# Mutating a minibinder against a Bacillales Mrr domain protein

The target is a type IV restriction endonuclease Mrr domain-containing protein from Bacillales, and the binder is a 70-residue miniprotein.

Target sequence: MIDWGKIDARNFEKFVYYSLGFEGFRNLQWMGKGGGDAGRDIVATTYEELPFNLGYERDWIFQCKKWKRMPSQNVIFNEISKAAQHHPDFWVLVIPVDPTAGMIDFFKRIEINYNFKTILFPLSSIESIVYKYPDLKHVLENGNLPDRGDEYA

Starting binder sequence: SPLDEAVNAHLDRLDELNREYRASGGDPRVWRRIEREWVEGMAAITALKARLRAENGGKDEDEEANAYDQ

A model of the two together, with the target as the first chain:
Amino acid sequence: MIDWGKIDARNFEKFVYYSLGFEGFRNLQWMGKGGGDAGRDIVATTYEELPFNLGYERDWIFQCKKWKRMPSQNVIFNEISKAAQHHPDFWVLVIPVDPTAGMIDFFKRIEINYNFKTILFPLSSIESIVYKYPDLKHVLENGNLPDRGDEYA
Amino acid sequence: SPLDEAVNAHLDRLDELNREYRASGGDPRVWRRIEREWVEGMAAITALKARLRAENGGKDEDEEANAYDQ
């Protein structure tokens, strides 16, 4: 359906950024233009409510890789290890490839041995969110939301 | 690959230590061995990666092979 070879890597990052906005993530910040930290392309928070108006934010890191094949285990491990220095609650790899069973098992092994969640957001999940929010395909292809006038206002 | 093998060996040692920690009922001496494996294992993997990159002219073959026409 989507011709990933023709999708600009910057538009892929914008797609993730807008997807998170549609899903209600807070404090979104696109770090990728700075290029300063291989472990963080986008950062965001979610809020967890607790009793007595005691709540707190959870910190998310999203790493976007527009690649044609799933990276090797050592590449994934290295990226997660760099991200660990930022002490996130969640680290997410967003990649338009579906994983092998071996890679799924590898993510589970990492999660068991590390003190934050590691999540794969693969091609099937990307296709699912594009189905949920069709305007995101326009972001992938063009780098912006479609012009719909005041339909969104 | 030698890096994949090193990462898996590090995780194997952590798995074994975590099993020992649970079996001991949370013995703090086993916990300190887990912490040491974290530090030393990571340092060894990092050193191996640096050595292999130097032997390969500073290139990371996985990133080049996986990218769309970068």

The site on the target is largely helical. One stretch includes Gln73, Asn74, Val75, Phe77 and Asn78, and another Phe106, Arg109, Ile110, Asn113 and Tyr114, so that polar and hydrophobic side chains are interspersed. A neighbouring target loop contributes Trp67, Lys68, Arg69 and Pro71.

The binder has two helices followed by a terminal loop, and at the outset it cannot be placed reliably on the target. All structures and binding effects described here are computed, not measured. Each step mutates the parent sequence, the best binder so far, and is compared with it.

## Step 1: Trp38 to Leu, Asn66 to Gln

Trp38 in helix 2 becomes Leu and Asn66 in the loop becomes Gln; neither original residue has assignable contacts. The pair is predicted to be tolerated, without gain, and is not kept. Leu38 rests against target Tyr114, while Gln66 meets target Trp67 and Pro71 and forms a main-chain hydrogen bond with Lys68. A plausible pose alone evidently does not ensure better predicted binding.

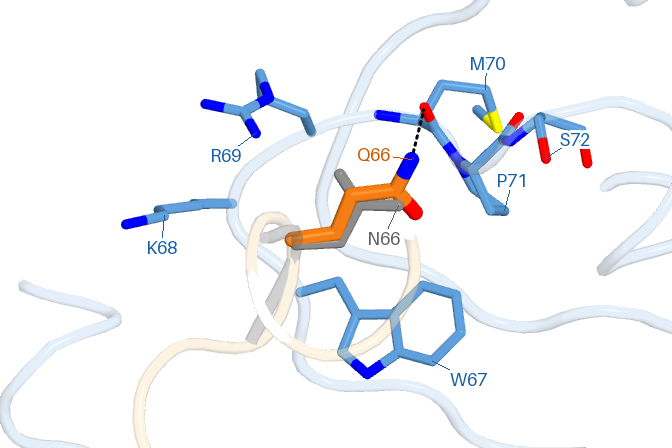
Asn66 to Gln near target Trp67, Lys68 and Pro71, with the old side chain gray, the new one orange and target residues blue. Only one of the repeated predictions is pictured each time, with dashes for its possible hydrogen bonds; the text counts only contacts that most of the models share.

## Step 2: Tyr68 to Phe

Loop residue Tyr68, which has no defined partners, loses its hydroxyl to become Phe. Predicted binding is essentially unchanged, and the parent sequence stays. The binder still lacks a reliable pose, so the hydroxyl's role cannot be judged.

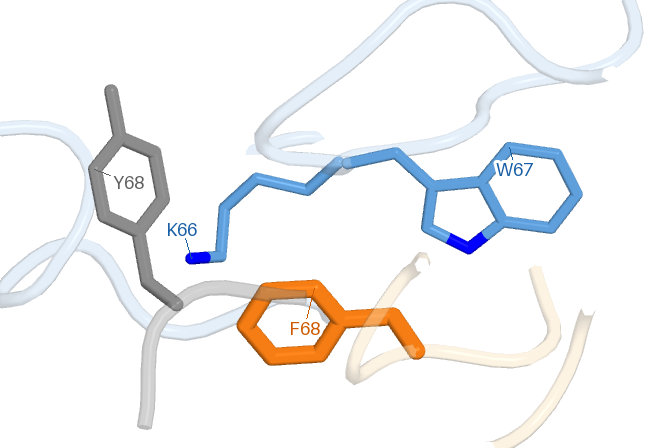
Tyr68 to Phe beside target Lys66 and Trp67, with the old binder superimposed on the new pose.

## Step 3: Leu3 to Thr, Asn8 to Asp, Leu11 to Phe, Asp15 to Glu

Four helix 1 residues without known contacts change: Leu3 to Thr, Asn8 to Asp, Leu11 to Phe and Asp15 to Glu. The variant is predicted to bind worse. No dependable interface emerges to explain why.

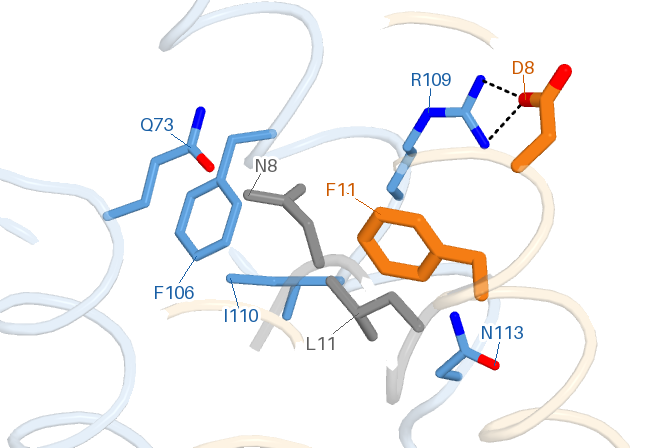
Leu11 to Phe and Asn8 to Asp near target Gln73, Phe106 and Arg109.

## Step 4: Leu11 to Ala, Asp12 to Tyr, Asn66 to Arg, Ala67 to Phe

In the same unplaced parent, helix 1 takes Leu11 to Ala and Asp12 to Tyr, and the loop takes Asn66 to Arg and Ala67 to Phe. A weaker binder is expected. The pose remains uncertain, and the helix and loop effects cannot be separated.

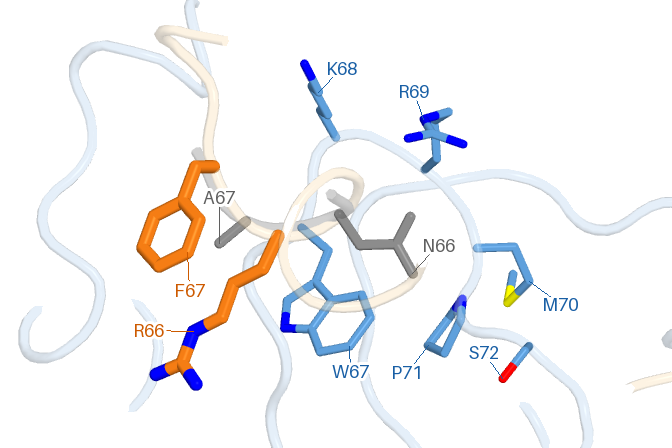
Asn66 to Arg and Ala67 to Phe beside target Trp67, Arg69 and Pro71.

## Step 5: Leu11 to Pro, Glu63 to Tyr

Leu11 in helix 1 becomes Pro and Glu63 in the loop becomes Tyr, neither having established partners. This combination is predicted to be damaging. No contacts can be trusted, but proline lacks a backbone amide hydrogen and may disturb the helix.

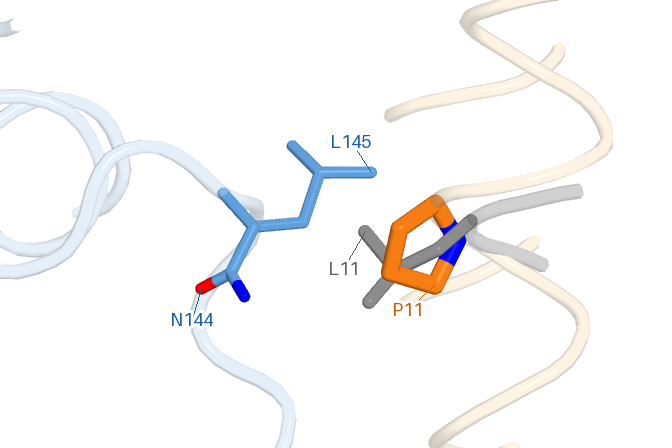
Leu11 to Pro near target Asn144 and Leu145, with the old binder superimposed on the new pose.

## Step 6: Val7 to Ile, Leu11 to Arg, Asp15 to Val, Lys49 to Ala

Val7 to Ile, Leu11 to Arg and Asp15 to Val in helix 1 accompany Lys49 to Ala in helix 2, again without prior contacts to compare. The design is predicted to bind worse. Its placement is unresolved, leaving the cause open.

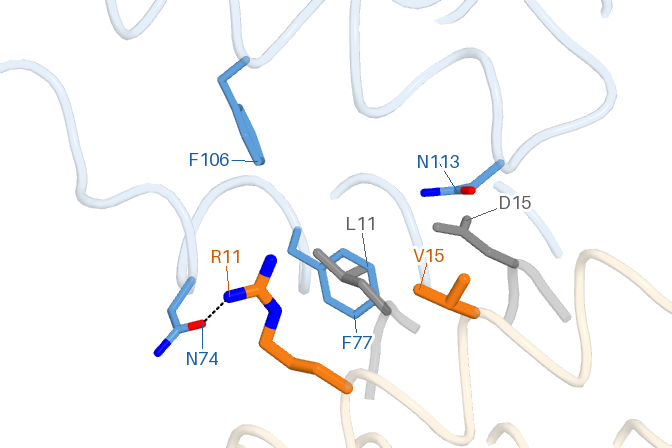
Leu11 to Arg and Asp15 to Val near target Phe77, Phe106 and Asn113, with the old binder superimposed on the new pose.

## Step 7: Asp15 to Pro, Asp62 to Glu

Two aspartates with undefined contacts change, Asp15 to Pro in helix 1 and Asp62 to Glu in the loop. The result is expected to be a weaker binder. Helix distortion by proline is plausible, although no reliable complex supports that inference.

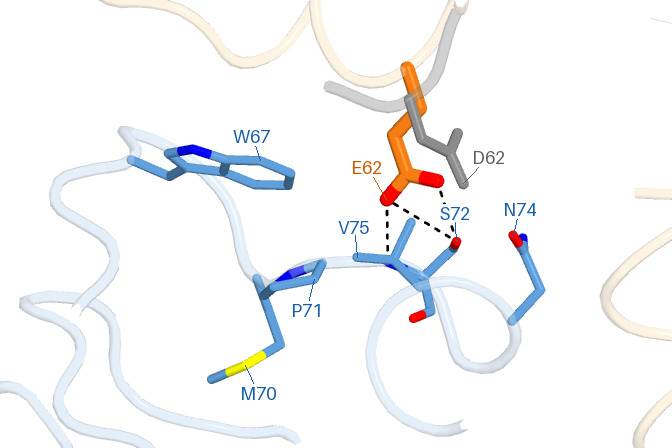
Asp62 to Glu near target Ser72, Asn74 and Val75.

## Step 8: Leu3 to Val, Lys49 to Arg

Leu3 in helix 1 shortens to Val, and Lys49 in helix 2 becomes Arg; neither has known partners. Together the mutations are predicted to be damaging. There is no settled pose to interpret, and the starting design remains the parent sequence.

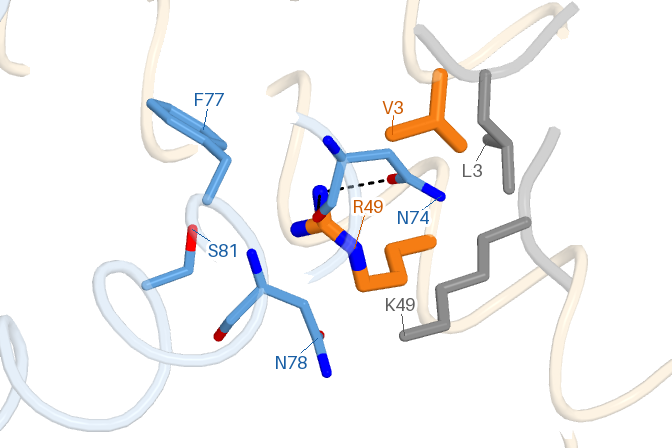
Lys49 to Arg and Leu3 to Val near target Asn74, Phe77 and Asn78.

## Step 9: Lys49 to Arg

Lys49 to Arg is now made alone in the unplaced parent. This variant is predicted to bind better and becomes the parent sequence. In a now well-defined pose, Arg49 hydrogen bonds to the backbone and side chain of target Asn74, and both bonds to and lies against Asn78. Its guanidinium group probably bridges acceptors that lysine's single amine cannot span. The comparison also implicates Val3 in the previous loss.

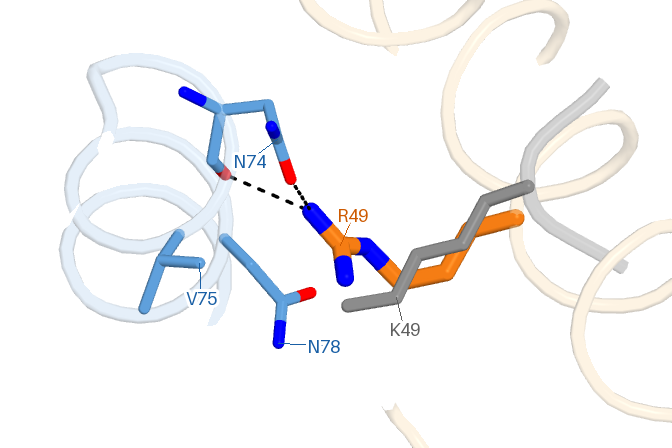
Lys49 to Arg beside target Asn74, Val75 and Asn78.

## Step 10: His10 to Ile, Leu14 to Tyr, Asn18 to Gln, Asn66 to Glu

The mutations are His10 to Ile, Leu14 to Tyr and Asn18 to Gln in helix 1, and Asn66 to Glu in the loop. In the parent, His10 touches target Phe77 and hydrogen bonds to Tyr114, Leu14 covers target Asn113 and Tyr114, Asn18 bonds to target Asn113, and Asn66 meets target Trp67. Binding is predicted to be worse. The pose becomes uncertain, perhaps because several neighbouring contacts are disturbed at once.

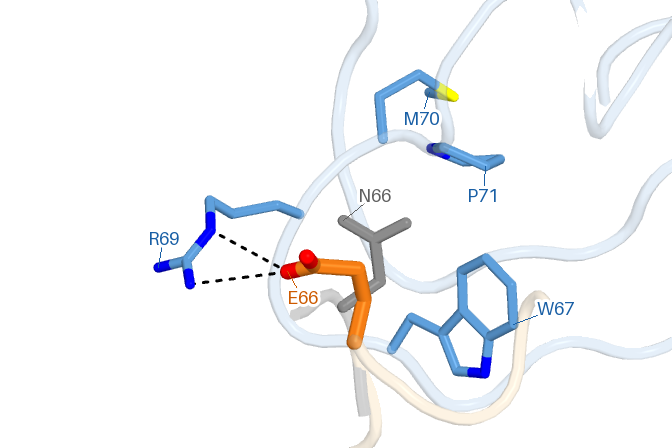
Asn66 to Glu beside target Trp67, Arg69 and Pro71.

## Step 11: Asp4 to Glu, Ala67 to Lys

Asp4 in helix 1, which hydrogen bonds to the backbone and side chain of target Asn74, becomes Glu. Loop residue Ala67, which only grazes target Lys68, becomes Lys. A much weaker binder is expected, and no clear pose survives. The extra methylene may misalign the carboxylate, or the added positive charge may be repelled by the basic target loop.

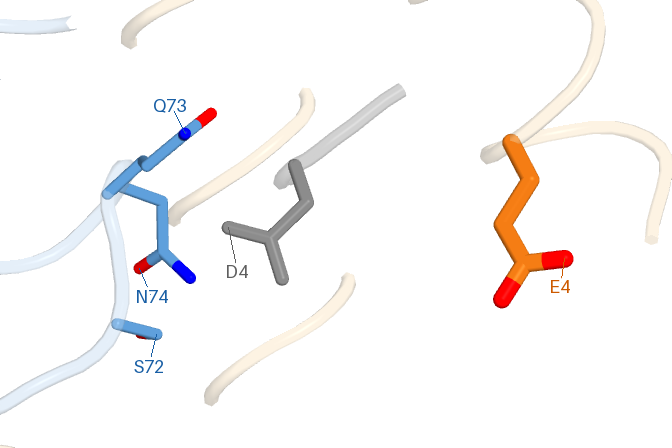
Asp4 to Glu near target Ser72, Gln73 and Asn74, with the variant superimposed on the parent's pose.

## Step 12: Arg49 to Ala

Arg49, which links helix 2 to target Asn74 and Asn78, is truncated to Ala. The mutation is predicted to be severely damaging. The binder loses its defined placement, supporting the inference that the arginine's hydrogen bonds anchor it.

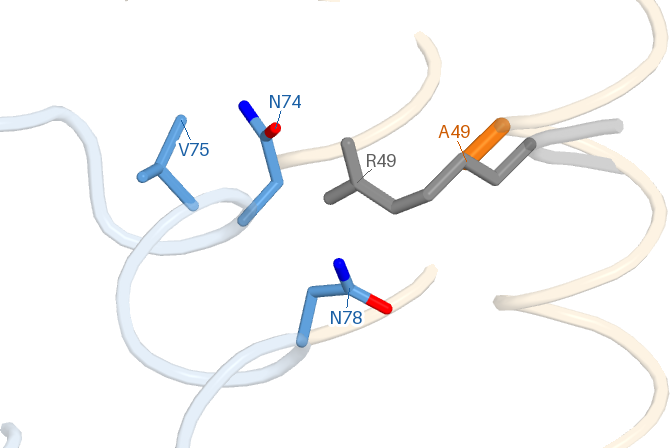
Arg49 to Ala beside target Asn74, Val75 and Asn78.

## Step 13: Trp38 to Arg, Asn66 to Leu

Trp38 in helix 2, which lies on target Tyr114 and bonds to the Asn113 backbone, becomes Arg. Loop residue Asn66, which touches target Trp67, becomes Leu. The variant is predicted to bind far better, and both mutations are carried forward.

Arg38 preserves the tryptophan's contacts. Leu66 nestles among target Trp67, Arg69 and Pro71 and makes a main-chain hydrogen bond with Lys68. Elsewhere, binder Asp62 leaves target Val75, and binder Glu63 approaches the like-charged target Glu79. Hydrophobic packing by Leu66 plausibly outweighs these costs, although neither mutation is tested alone.

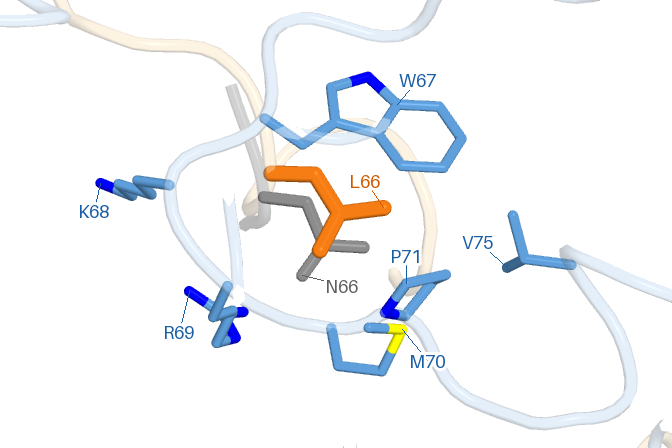
Asn66 to Leu beside target Trp67, Lys68, Arg69 and Pro71.

## Step 14: Leu66 to Phe

Leu66, seated against target Trp67, Arg69 and Pro71, is enlarged to Phe. This design is expected to be a weaker binder. Phe66 retains those contacts and the main-chain bond, and also reaches target Val75. The contacts therefore do not explain the loss, though the rigid ring may fit less comfortably.

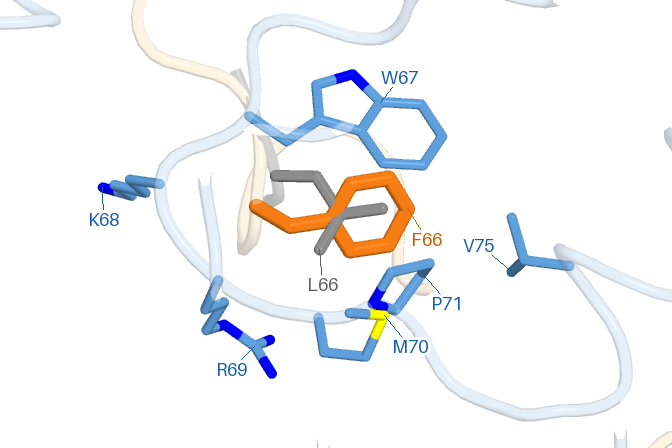
Leu66 to Phe beside target Trp67, Pro71 and Val75.

## Step 15: Asp12 to Glu, Leu14 to Asp, Arg38 to Gln, Arg49 to Pro

Helix 1 receives Asp12 to Glu and Leu14 to Asp, and helix 2 receives Arg38 to Gln and Arg49 to Pro. Beforehand, Asp12 forms a salt bridge with target Arg109, Leu14 and Arg38 engage target Asn113 and Tyr114, and Arg49 holds target Asn74 and Asn78. The set is predicted to be highly damaging, leaving no credible pose. Losing Arg49 could suffice, as step 12 suggests, and a helical proline and a charge at position 14 probably add to the harm.

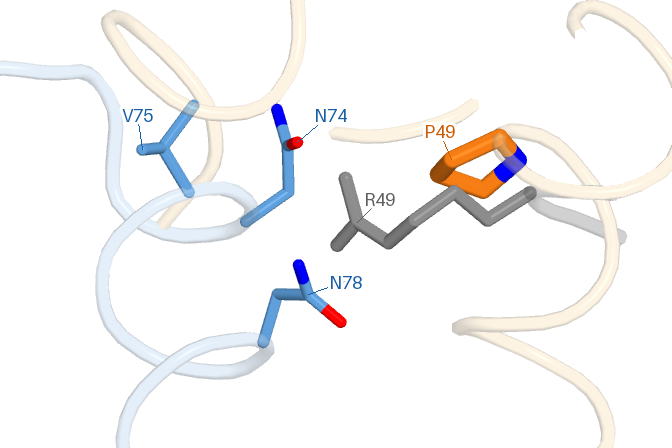
Arg49 to Pro near target Asn74 and Asn78, with the variant superimposed on the parent's pose.

## Step 16: Asn8 to Gln, Leu66 to Ala

Asn8 in helix 1, hydrogen bonded to target Gln73 and Arg109, becomes Gln, while Leu66, lying against the target loop, becomes Ala. The variant is predicted to bind far worse and cannot be positioned reliably. Alanine is probably too small to cover target Trp67 and Pro71, but this step alone cannot apportion the loss.

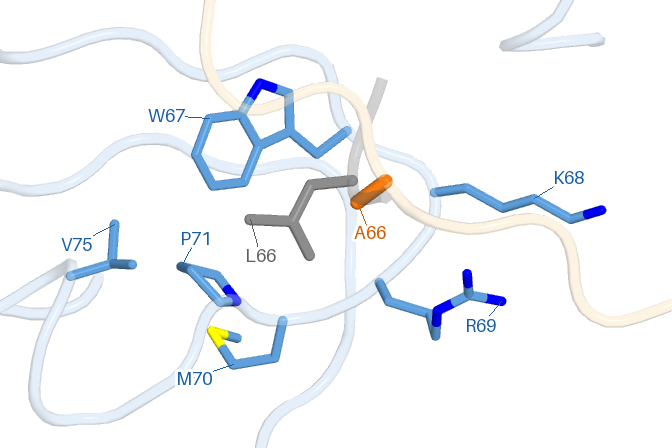
Leu66 to Ala beside target Trp67, Arg69 and Pro71.

## Step 17: Val7 to Leu

Val7 in helix 1, which sits among target Asn74, Phe77 and Phe106, becomes Leu. A far weaker binder is expected. The pose is no longer defined, suggesting that the space beside the two rings is too tight for a longer side chain.

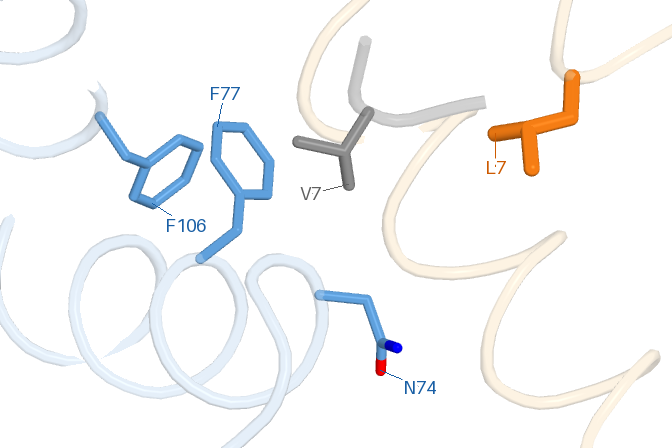
Val7 to Leu near target Asn74, Phe77 and Phe106, with the variant superimposed on the parent's pose.

## Step 18: Asn8 to Gln, Arg33 to Glu, Val39 to Ala, Thr46 to Ala

Asn8, the partner of target Gln73 and Arg109, again becomes Gln. It is joined by Arg33 to Glu, Val39 to Ala and Thr46 to Ala, at helix 2 positions with no persistent target contact. The combination is predicted to be advantageous and becomes the parent sequence.

Gln8 keeps only the bond to target Arg109, and the other three stay off the interface, so contacts do not account for the gain. Replacing β-branched residues with alanine may stabilise helix 2. The presence of Gln8 here also points to Ala66 as the likelier cause of the loss in step 16.

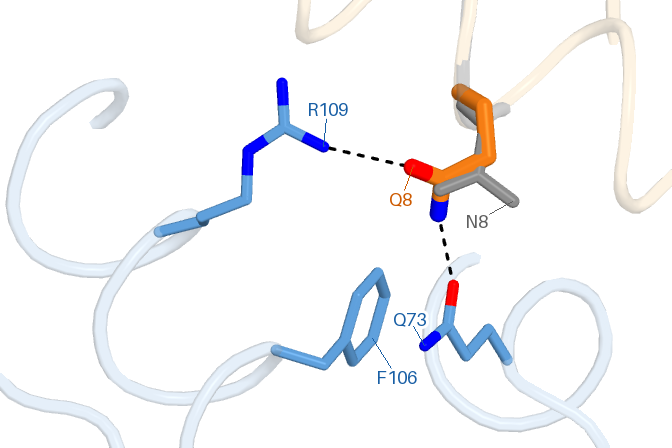
Asn8 to Gln beside target Gln73, Phe106 and Arg109.

## Step 19: Leu14 to Lys

Leu14 in helix 1, resting on target Asn113 and Tyr114, becomes Lys. The variant is predicted to bind worse and is not kept. Lys14 touches target Asn113 and bonds to its backbone but leaves Tyr114. Binder Leu11 gains contact with target Asn113, while binder Arg38 loses its bond to that residue's backbone. Lysine thus appears to exchange one hydrogen bond for another while giving up hydrophobic packing.

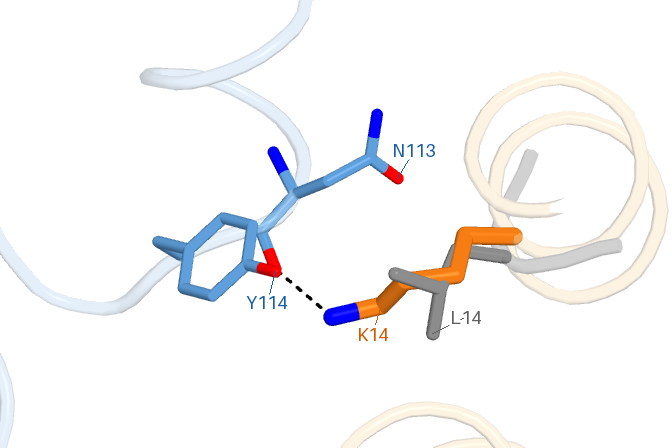
Leu14 to Lys beside target Asn113 and Tyr114.

## What the predictions favor

The best design is that of step 18, which is predicted to bind far better than the start and has a confidently modelled interface. It carries Asn8 to Gln, Arg33 to Glu, Trp38 to Arg, Val39 to Ala, Thr46 to Ala, Lys49 to Arg and Asn66 to Leu.

Final binder sequence: SPLDEAVQAHLDRLDELNREYRASGGDPRVWREIERERAEGMAAIAALRARLRAENGGKDEDEEALAYDQ

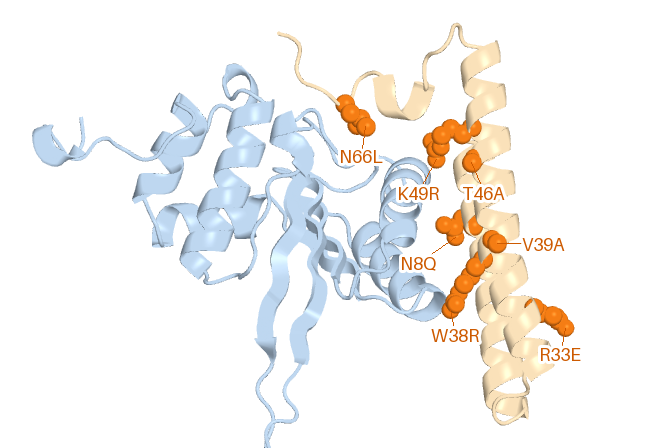
The final complex, with the target pale blue, the binder pale orange and side chains that differ from the start as orange spheres.

The predictions favor a polar anchor around target Asn74 and Asn78. Arginine at binder position 49 has the clearest support, outperforming both lysine and alanine. Binder Asp4 adds hydrogen bonds to target Asn74, and leucine is preferred to valine at position 3.

Beside this anchor, the aromatic surface of target Phe77, Phe106 and Tyr114 is modelled to suit closely fitted, mostly hydrophobic side chains. Single mutations support a compact valine at binder position 7 and leucine at 14, while binder His10, Leu11, Met42 and Ile45 complete the packing without being tested individually. At the edge, binder Gln8, Asp12 and Asp15 complement target Arg109, and binder Asp15, Asn18 and Arg38 hydrogen bond to target Asn113.

The target loop around Trp67 and Pro71 appears to prefer a medium-sized aliphatic residue at binder position 66, with binder Tyr68 packing alongside. The predictions argue against extra length at position 7, charge at 14, an aromatic ring or probably alanine at 66, and, less directly, proline within either helix.